The target is a YwpF-like family protein from Bacillaceae.

Target sequence: MKTFKLIEFQMENKEKKVVHIPLTDGLIINKENEKNTWLIELFIEEKYANRFDEFTMDDEIPVQVIITKQENNPAFFTMKLVSQKKIDSFYSILLEGQLSKPPFSFAEQLLESLIEKGLTGPTLLSSFQEKIRNQRKAGHTKQLDQKKH

Starting nanobody, numbered sequentially rather than by an antibody scheme: QVQLQESGGGLVQAGGSLRLSCAASGGIDSSYVMAWFRQAPGKAREFAAGIYGSDDTTDYEDSVKGRFTISRDNAKNTMYLQMNSLKPEDTAVYYCAADRYFPGLGVKNPENYAYWGKGTQVTVSS

Modelled complex:
């Protein structure tokens, strides 16, 4: 079981819009079990906790996170709500699920972002390829650390 | 194309307040993410506060949370940073940044922003 700091958390709501959830603190945990289960624990202010009210425990929630460092590429998960507990003026939100592939739209949006920054030609291509590879690695960085042991 | 201009910086005593403004032009709308980054002497440019999406969700760096309030007026295409209870550690050049909101890209990473203002100096004396 390996635990990492969660830097940013975004999720898709039931209207299929991606929403940013400001974190007071957050953890992501690879359980390293046969089912490749991941846990996310969010510590969030009460005013953001109501964004989870629309979900039942059977709903699958597409999640995109930044792990460990703010400059890392996103990792993508399909999560389910496990619990929602009030702790003083904060909520502890627990999610459980599986690593997922980036949605098709992510590659398009990444390309648009790089073009808007003025990248063209071979530089655009290499930057796009690097970020797509690093996005895949962000989801597997913890497993690479295990291989080094 | 998109142009950003900061104003409102200056010299203030510790415990004082300042309000920064960032006026945007050139096709920016409420779908853009906007943020304030700051750079203290000899340090990297760091996220301070951001405002995201059409619902204006806000996020803050831990050391400014509770003291700084980011807001925006979409009718005026202007973002604001209300800075209260200022400390000498808040001394920095403050930069306005903007980009279209790209789901999945980190919003606290300065490399993900295409548009930048020139910066405004904030100096907090003890």
């Amino acid at each position: 079981m390996k635990t990492f700091k969660l830097i940013e958390f975004q999720m898709e709501n039931k209207e299929k819009k991606v929403v940013h959830i400001p974190l007071t603190d957050g953890l992501i945990i690879n359980k390293e079990n046969e089912k490749n289960t991941w846990l996310i624990e969010l510590f969030i202010e009460e005013k953001y906790a109501n964004r989870f009210d629309e979900f039942t425990m059977d709903d699958e929630i597409p999640v995109q996170v930044i792990i460990t460092k703010q400059e890392n590429n996103p990792a993508f998960f399909t999560m389910k709500l496990v619990s929602q507990k009030k702790i003083d003026s904060f909520y502890s939100i627990l999610l459980e699920g599986q690593l997922s592939k980036p949605p098709f739209s992510f590659a398009e949006q990444l390309l648009e972002s790089l073009i808007e920054k003025g990248l063209t030609g071979p530089t655009l291509l290499s930057s796009f390829q690097e970020k797509i590879r690093n996005q895949r690695k962000a989801g597997h960085t913890k497993q690479l650390d295990q291989k080094k042991h | 194309q998109v142009q950003l201009q900061e104003s409102g910086g200056g010299l203030v005593q510790a415990g004082g307040s300042l309000r920064l403004s960032c006026a945007a032009s050139g096709g920016i709308d409420s779908s853009y993410v906007m943020a304030w980054f700051r750079q203290a002497p000899g340090k990297a440019r760091e996220f301070a506060a951001g405002i995201y999406g059409s619902d204006d969700t806000t996020d803050y760096e831990d050391s400014v949370k509770g003291r700084f309030t980011i807001s925006r007026d979409n009718a005026k295409n202007t973002m604001y940073l209300q800075m209260n209870s200022l400390k000498p550690e808040d001394t920095a050049v403050y930069y306005c940044a903007a980009d279209r909101y790209f789901p999945g890209l980190g919003v606290k990473n300065p490399e993900n922003y295409a548009y930048w203002g020139k910066g405004t100096q904030v100096t907090v004396s003890s």

Every structure and every effect on binding described here comes from computation, not from measurement.

## Ser54Asn

What happens when Ser54, in the binder's CDR2 loop, becomes asparagine? Predicted affinity rises, and this variant becomes the parent, the design on which further changes are made. Serine has no steady target contact, and asparagine only grazes target Val18. Binder Tyr52 gains a hydrogen bond to target His20, but other contacts disappear, so the cause is unclear.

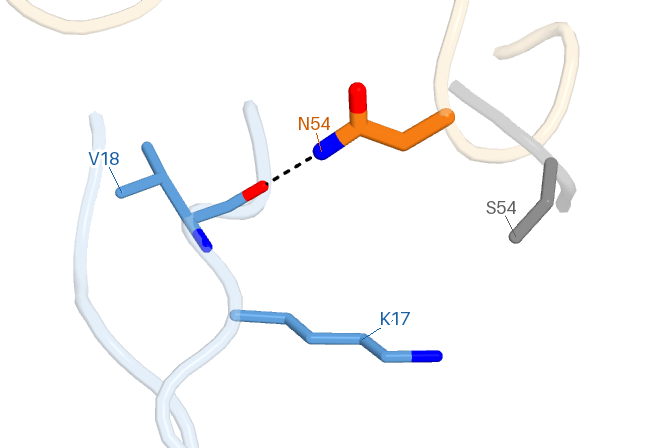
Ser54Asn near target Lys17 and Val18, with the old side chain gray, the new one orange and target residues blue. Dashes in these pictures mark polar contacts in a single prediction; the description keeps to bonds found in a majority of the models.

## Thr57Val and Pro103Trp

How does the binder fare with Thr57Val in CDR2 and Pro103Trp in CDR3? It scores level with the parent, which stays. Valine gives up threonine's hydrogen bond to target Arg51 and rests against His20, Pro22 and Tyr48. Where proline meets only target Val18, tryptophan also reaches a patch including Met11, Val63 and Phe76. Hydrogen bonds to target His20 and Gln10 are lost, perhaps offsetting the added packing.

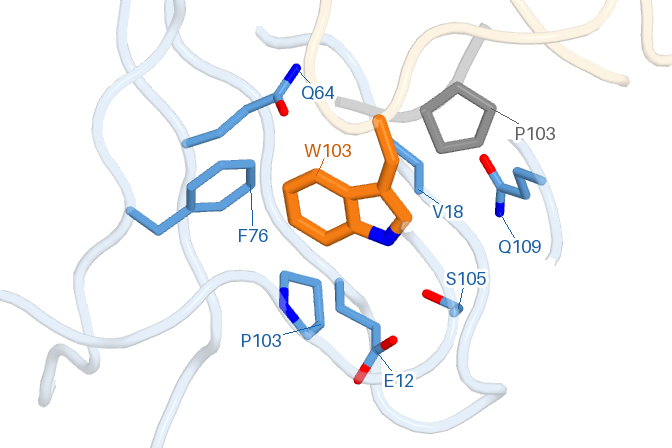
Pro103Trp among target residues including Val18, Gln64 and Phe76.

## Phe102Lys

Does a positive charge suit the binder at Phe102? Phe102Lys is predicted to be harmless but no improvement, and is not kept. Phenylalanine has no stable partner in this parent, while lysine lies along target Gln109, Glu112 and Ser113 and forms a salt bridge with Glu116. The cost of drawing those charges away from water may cancel the benefit.

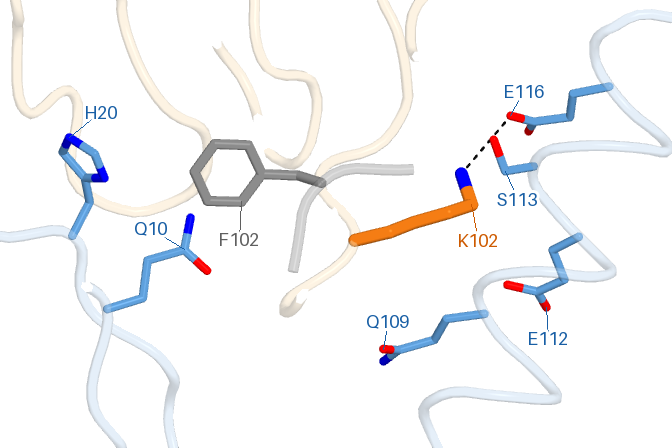
Phe102Lys with target Gln109, Glu112, Ser113 and Glu116.

## Pro103Trp

What does the binder change Pro103Trp do by itself? The calculation disfavors it. Tryptophan again spreads well beyond target Val18, but binder Asp59 loses its hold on target His20 and Pro22, and binder Val107 loses its backbone hydrogen bond to target Glu8. In this parent, fitting the large ring may shift the rest of the interface.

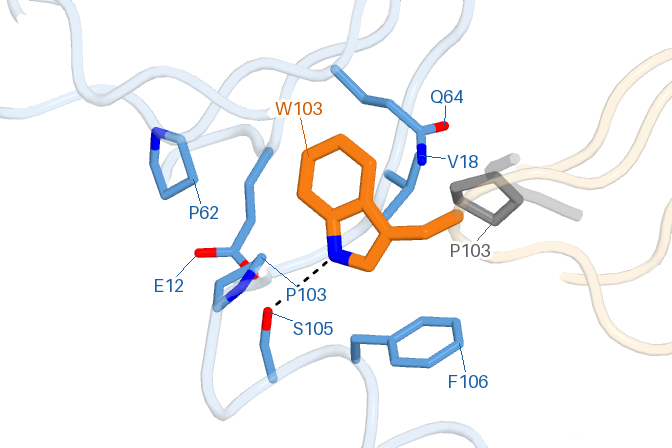
Pro103Trp near target Val18, Pro62 and Phe106, with the old binder laid onto the new pose.

## Gly106Ser

What follows from adding a small side chain to CDR3 with Gly106Ser? Predicted affinity falls sharply. Glycine sits lightly against target Glu8 and Ile66. Serine forms a hydrogen bond to Glu8, but binder Val107 and Lys108 both lose their backbone bonds to that residue. The loop may need glycine's small size or unusual backbone freedom to lie here.

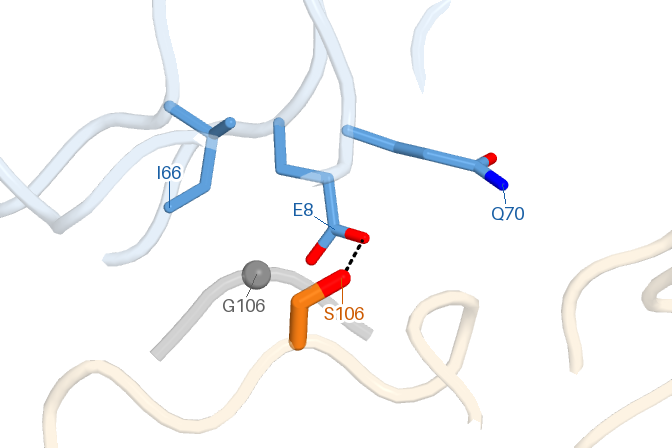
Gly106Ser beside target Glu8, Ile66 and Gln70.

## Tyr101Asp

How does the binder respond to trading a ring for an acid through Tyr101Asp? The variant scores below the parent. Neither residue touches the target steadily in these models, so direct contacts do not explain the result. Binder Tyr52 loses its hydrogen bond to target His20, hinting at an indirect effect.

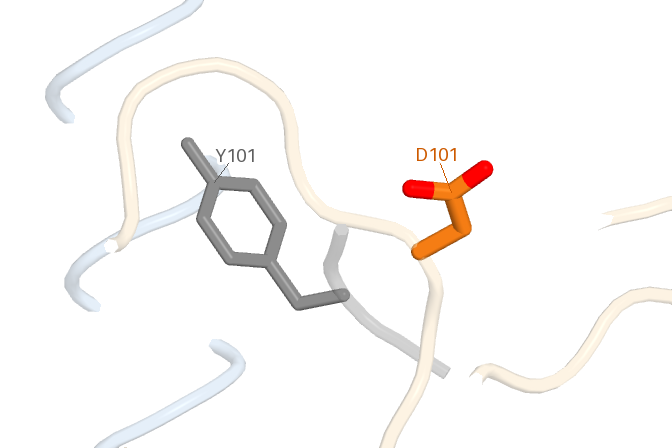
Tyr101Asp, with the old binder laid onto the new pose and no target residue close enough to draw.

## Gly106His

What if binder position 106 takes a ring, as in Gly106His? This is predicted to be very harmful. Histidine turns glycine's glancing contact with target Ile66 into packing, but binder Lys108 loses a backbone bond to target Gln70, and binder Asn109 no longer rests on target Glu71. As with serine, a side chain here seems to displace the residues that follow.

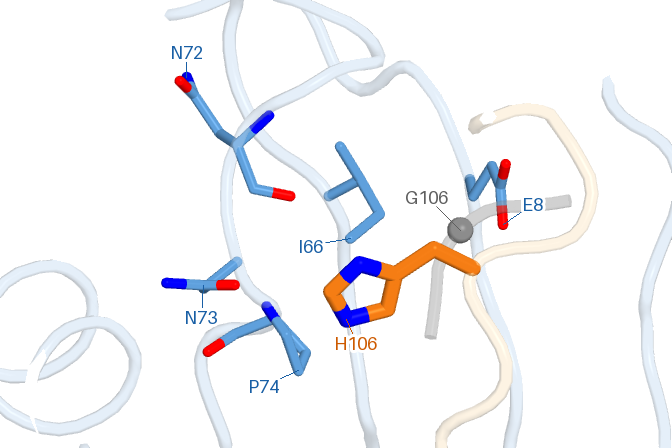
Gly106His with target Glu8, Ile66 and Pro74.

## Leu105Gly

Does removing the neighboring CDR3 side chain with Leu105Gly help or hurt? Predicted affinity falls. Leucine only brushes target Gln10, and glycine adds a backbone hydrogen bond to target Gln64. However, binder Pro103 leaves target Val18, and binder Gly104 loses its bond to Gln10. Three glycines in a row may make the loop too flexible.

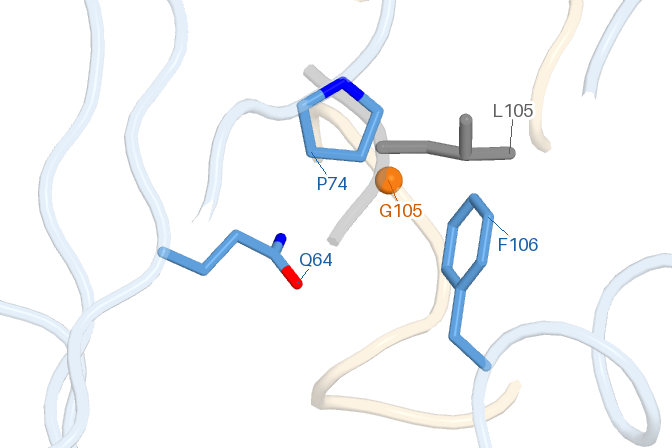
Leu105Gly near target Gln64, Pro74 and Phe106.

## Asp55Asn and Gly106Val

What comes of combining Asp55Asn and Gly106Val in the binder? The pair is strongly disfavored by the calculation, which finds no reliable placement on the target. Asparagine removes the charge behind Asp55's salt bridge to target Arg51, and valine adds bulk where glycine skims target Glu8 and Ile66. The other changes at 106 make valine a suspect, but the two effects cannot be separated.

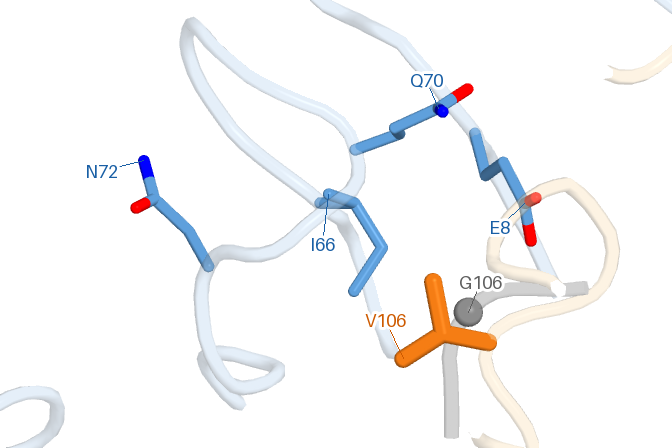
Gly106Val with target Glu8, Ile66, Gln70 and Asn72.

## Thr58Ser

Does it matter if CDR2 loses a methyl group through Thr58Ser? Predicted affinity is about unchanged, and the parent keeps threonine. Both residues make only faint contact with target Pro22 and Tyr48, so the methyl appears to contribute little.

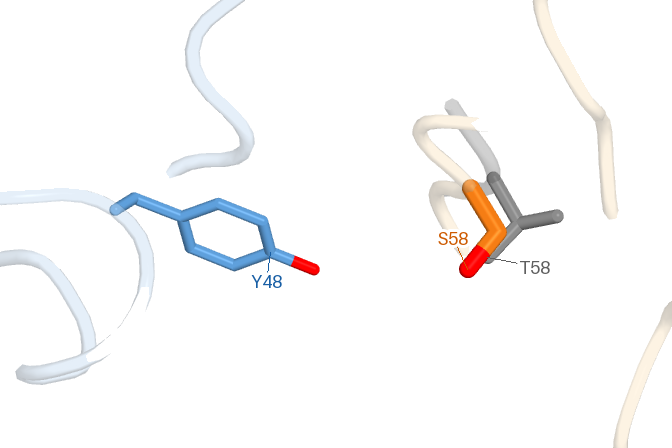
Thr58Ser beside target Tyr48.

## Asp59Gln

How does a longer, neutral side chain do in the binder change Asp59Gln? It is predicted to be harmful. Aspartate hydrogen-bonds to target His20 and lies against Pro22, whereas glutamine does neither and merely grazes target Glu8. The bond from binder Tyr52 to His20 also goes. The short carboxylate probably matches this histidine better in reach and charge.

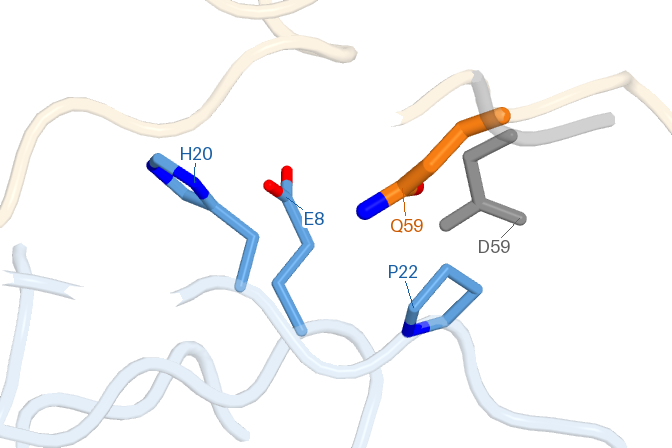
Asp59Gln with target Glu8, His20 and Pro22.

## Gly53Leu and Pro103Phe

What happens when the binder receives Gly53Leu and Pro103Phe together? The variant scores above the parent and replaces it. Phenylalanine keeps proline's contact with target Val18 and adds Gln10, Met11, Pro62, Val63, Gln64, Phe76 and the target's own Pro103, a largely nonpolar patch suited to an aromatic ring. Binder position 53 has no steady target contact before or after, but leucine could stiffen CDR2, so neither change can claim the gain alone.

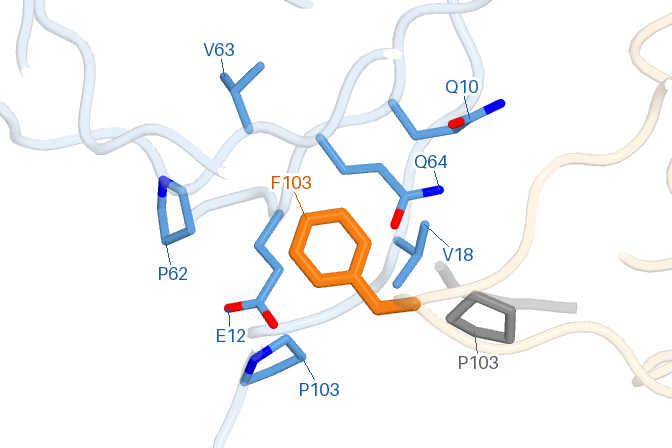
Pro103Phe among target residues including Val18, Pro62, Val63 and Gln64.

## Phe103Trp

With Leu53 in place, what does the binder change Phe103Trp do? The calculation rates the two about equally, and phenylalanine stays. Both rings touch the same target residues. Since tryptophan is disfavored in the earlier parent with Gly53, this result suggests that Leu53 contributes indirectly.

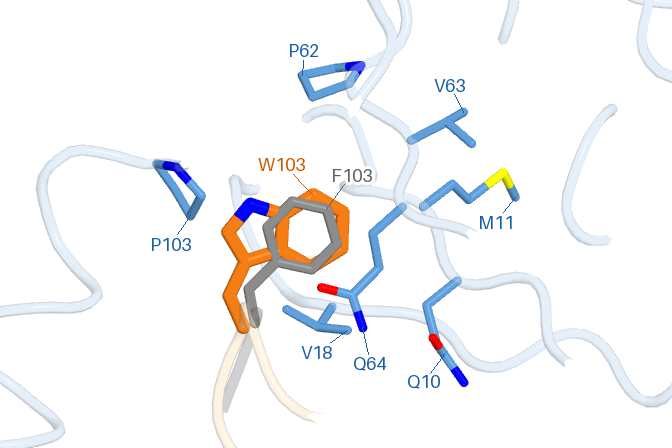
Phe103Trp with target Met11, Val18, Pro62 and Val63.

## Asn109Arg

How does Asn109Arg, which adds a positive charge to CDR3, compare with the parent? It scores below it. Both side chains lie against target Glu71 and hydrogen-bond to its backbone, so the contacts leave the drop unexplained. Placing arginine next to a glutamate does not guarantee a salt bridge.

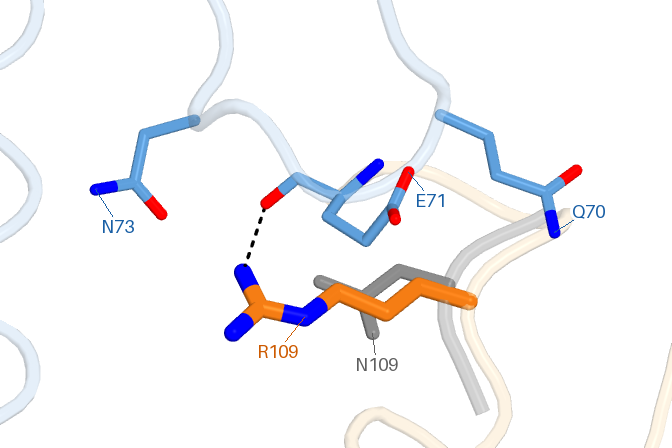
Asn109Arg near target Gln70, Glu71 and Asn73.

## Gly104Phe and Lys108Ile

What if CDR3 becomes more hydrophobic through Gly104Phe and Lys108Ile? Predicted affinity falls steeply, and the modelled complex is too uncertain to give contacts. In the parent, Gly104 bonds through its backbone to target Gln64, while Lys108 does so to target Glu8 and also leans on Gln70. A bulky ring or a branched side chain could disturb this close approach, and either may be responsible.

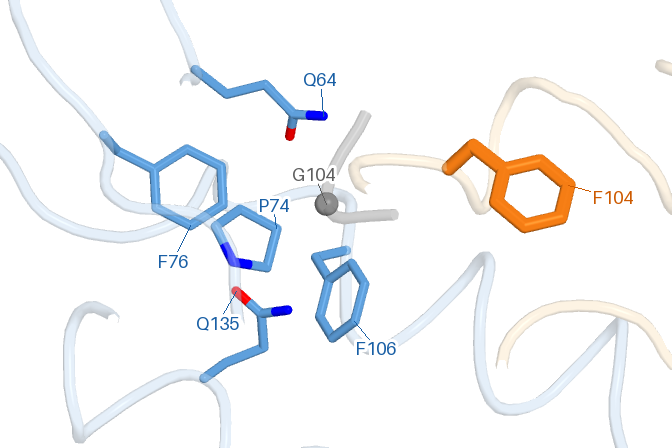
Gly104Phe near target Gln64, Pro74 and Phe76, with the variant laid onto the parent's pose.

## Tyr52Asn and Arg100Gly

What is the effect of shrinking two binder residues with Tyr52Asn and Arg100Gly? The variant scores far below the parent and has no dependable binding geometry. Tyr52 rests on target His20 and hydrogen-bonds to it and to Gln10, while Arg100 forms a salt bridge with target Glu116. The ring and the charge go together, so their shares of the loss are unknown.

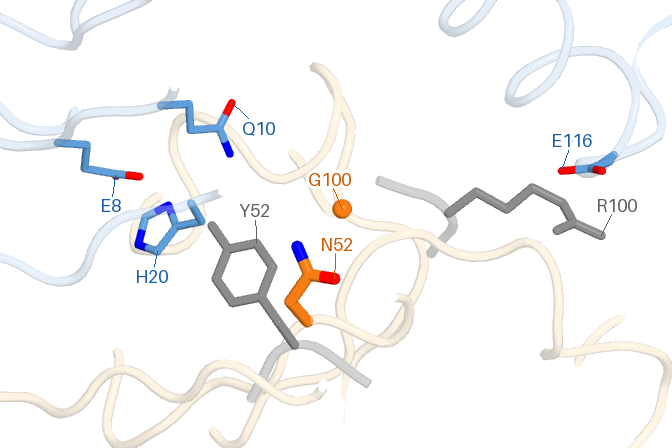
Tyr52Asn and Arg100Gly with target Glu8, Gln10, His20 and Glu116.

## Tyr52Phe

And if the binder sheds just a hydroxyl, with Tyr52Phe? The change is predicted to be helpful and is kept. Phenylalanine still lies against target His20, although the hydrogen bonds to Gln10 and His20 are gone. Those bonds may not repay the cost of taking the hydroxyl out of water, leaving the ring as the useful part.

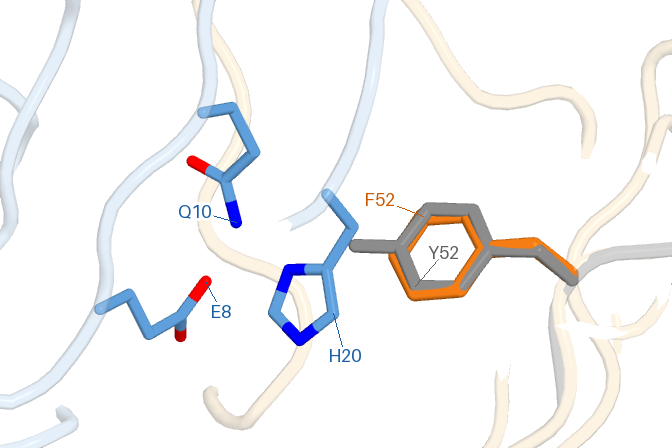
Tyr52Phe beside target Glu8, Gln10 and His20.

## What the predictions favor

The best design carries Tyr52Phe, Gly53Leu, Ser54Asn and Pro103Phe. It scores far above the starting nanobody, and its interface is modelled with confidence.

Final sequence: QVQLQESGGGLVQAGGSLRLSCAASGGIDSSYVMAWFRQAPGKAREFAAGIFLNDDTTDYEDSVKGRFTISRDNAKNTMYLQMNSLKPEDTAVYYCAADRYFFGLGVKNPENYAYWGKGTQVTVSS

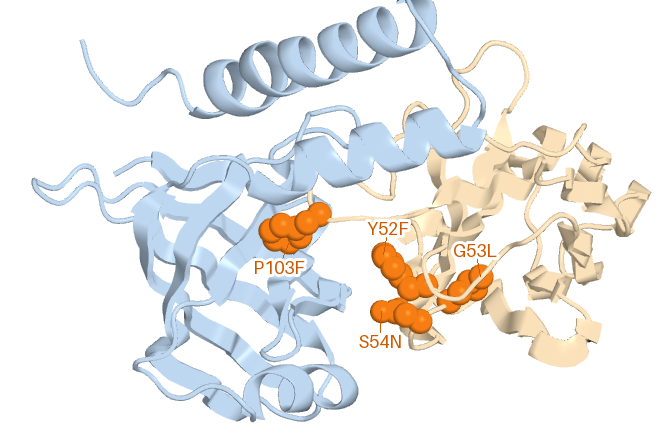
The whole final complex, with the target pale blue, the binder pale orange and the changed side chains as orange spheres.

In CDR2, the predictions favor a plain aromatic ring at 52 and a short acid at 59, both meeting target His20, along with Leu53 and Asn54, whose roles seem indirect. In CDR3, they favor an aromatic at 103 on the target patch around Val18, Val63 and Phe76, though a gain appears only alongside Leu53. The best model also has salt bridges from binder Asp55 and Arg100 to target Arg51 and Glu116 respectively, neither tested alone.

Much of the remaining interface uses the binder's backbone, with residues 104 and 105 bonding to target Gln64, and 107 and 108 to target Glu8. The calculation favors preserving this stretch, above all Gly106, and keeping Tyr101, Leu105 and Asn109. It argues against adding a side chain at 106, loosening the loop with another glycine, or gaining new contacts at the expense of the backbone bonds to Glu8.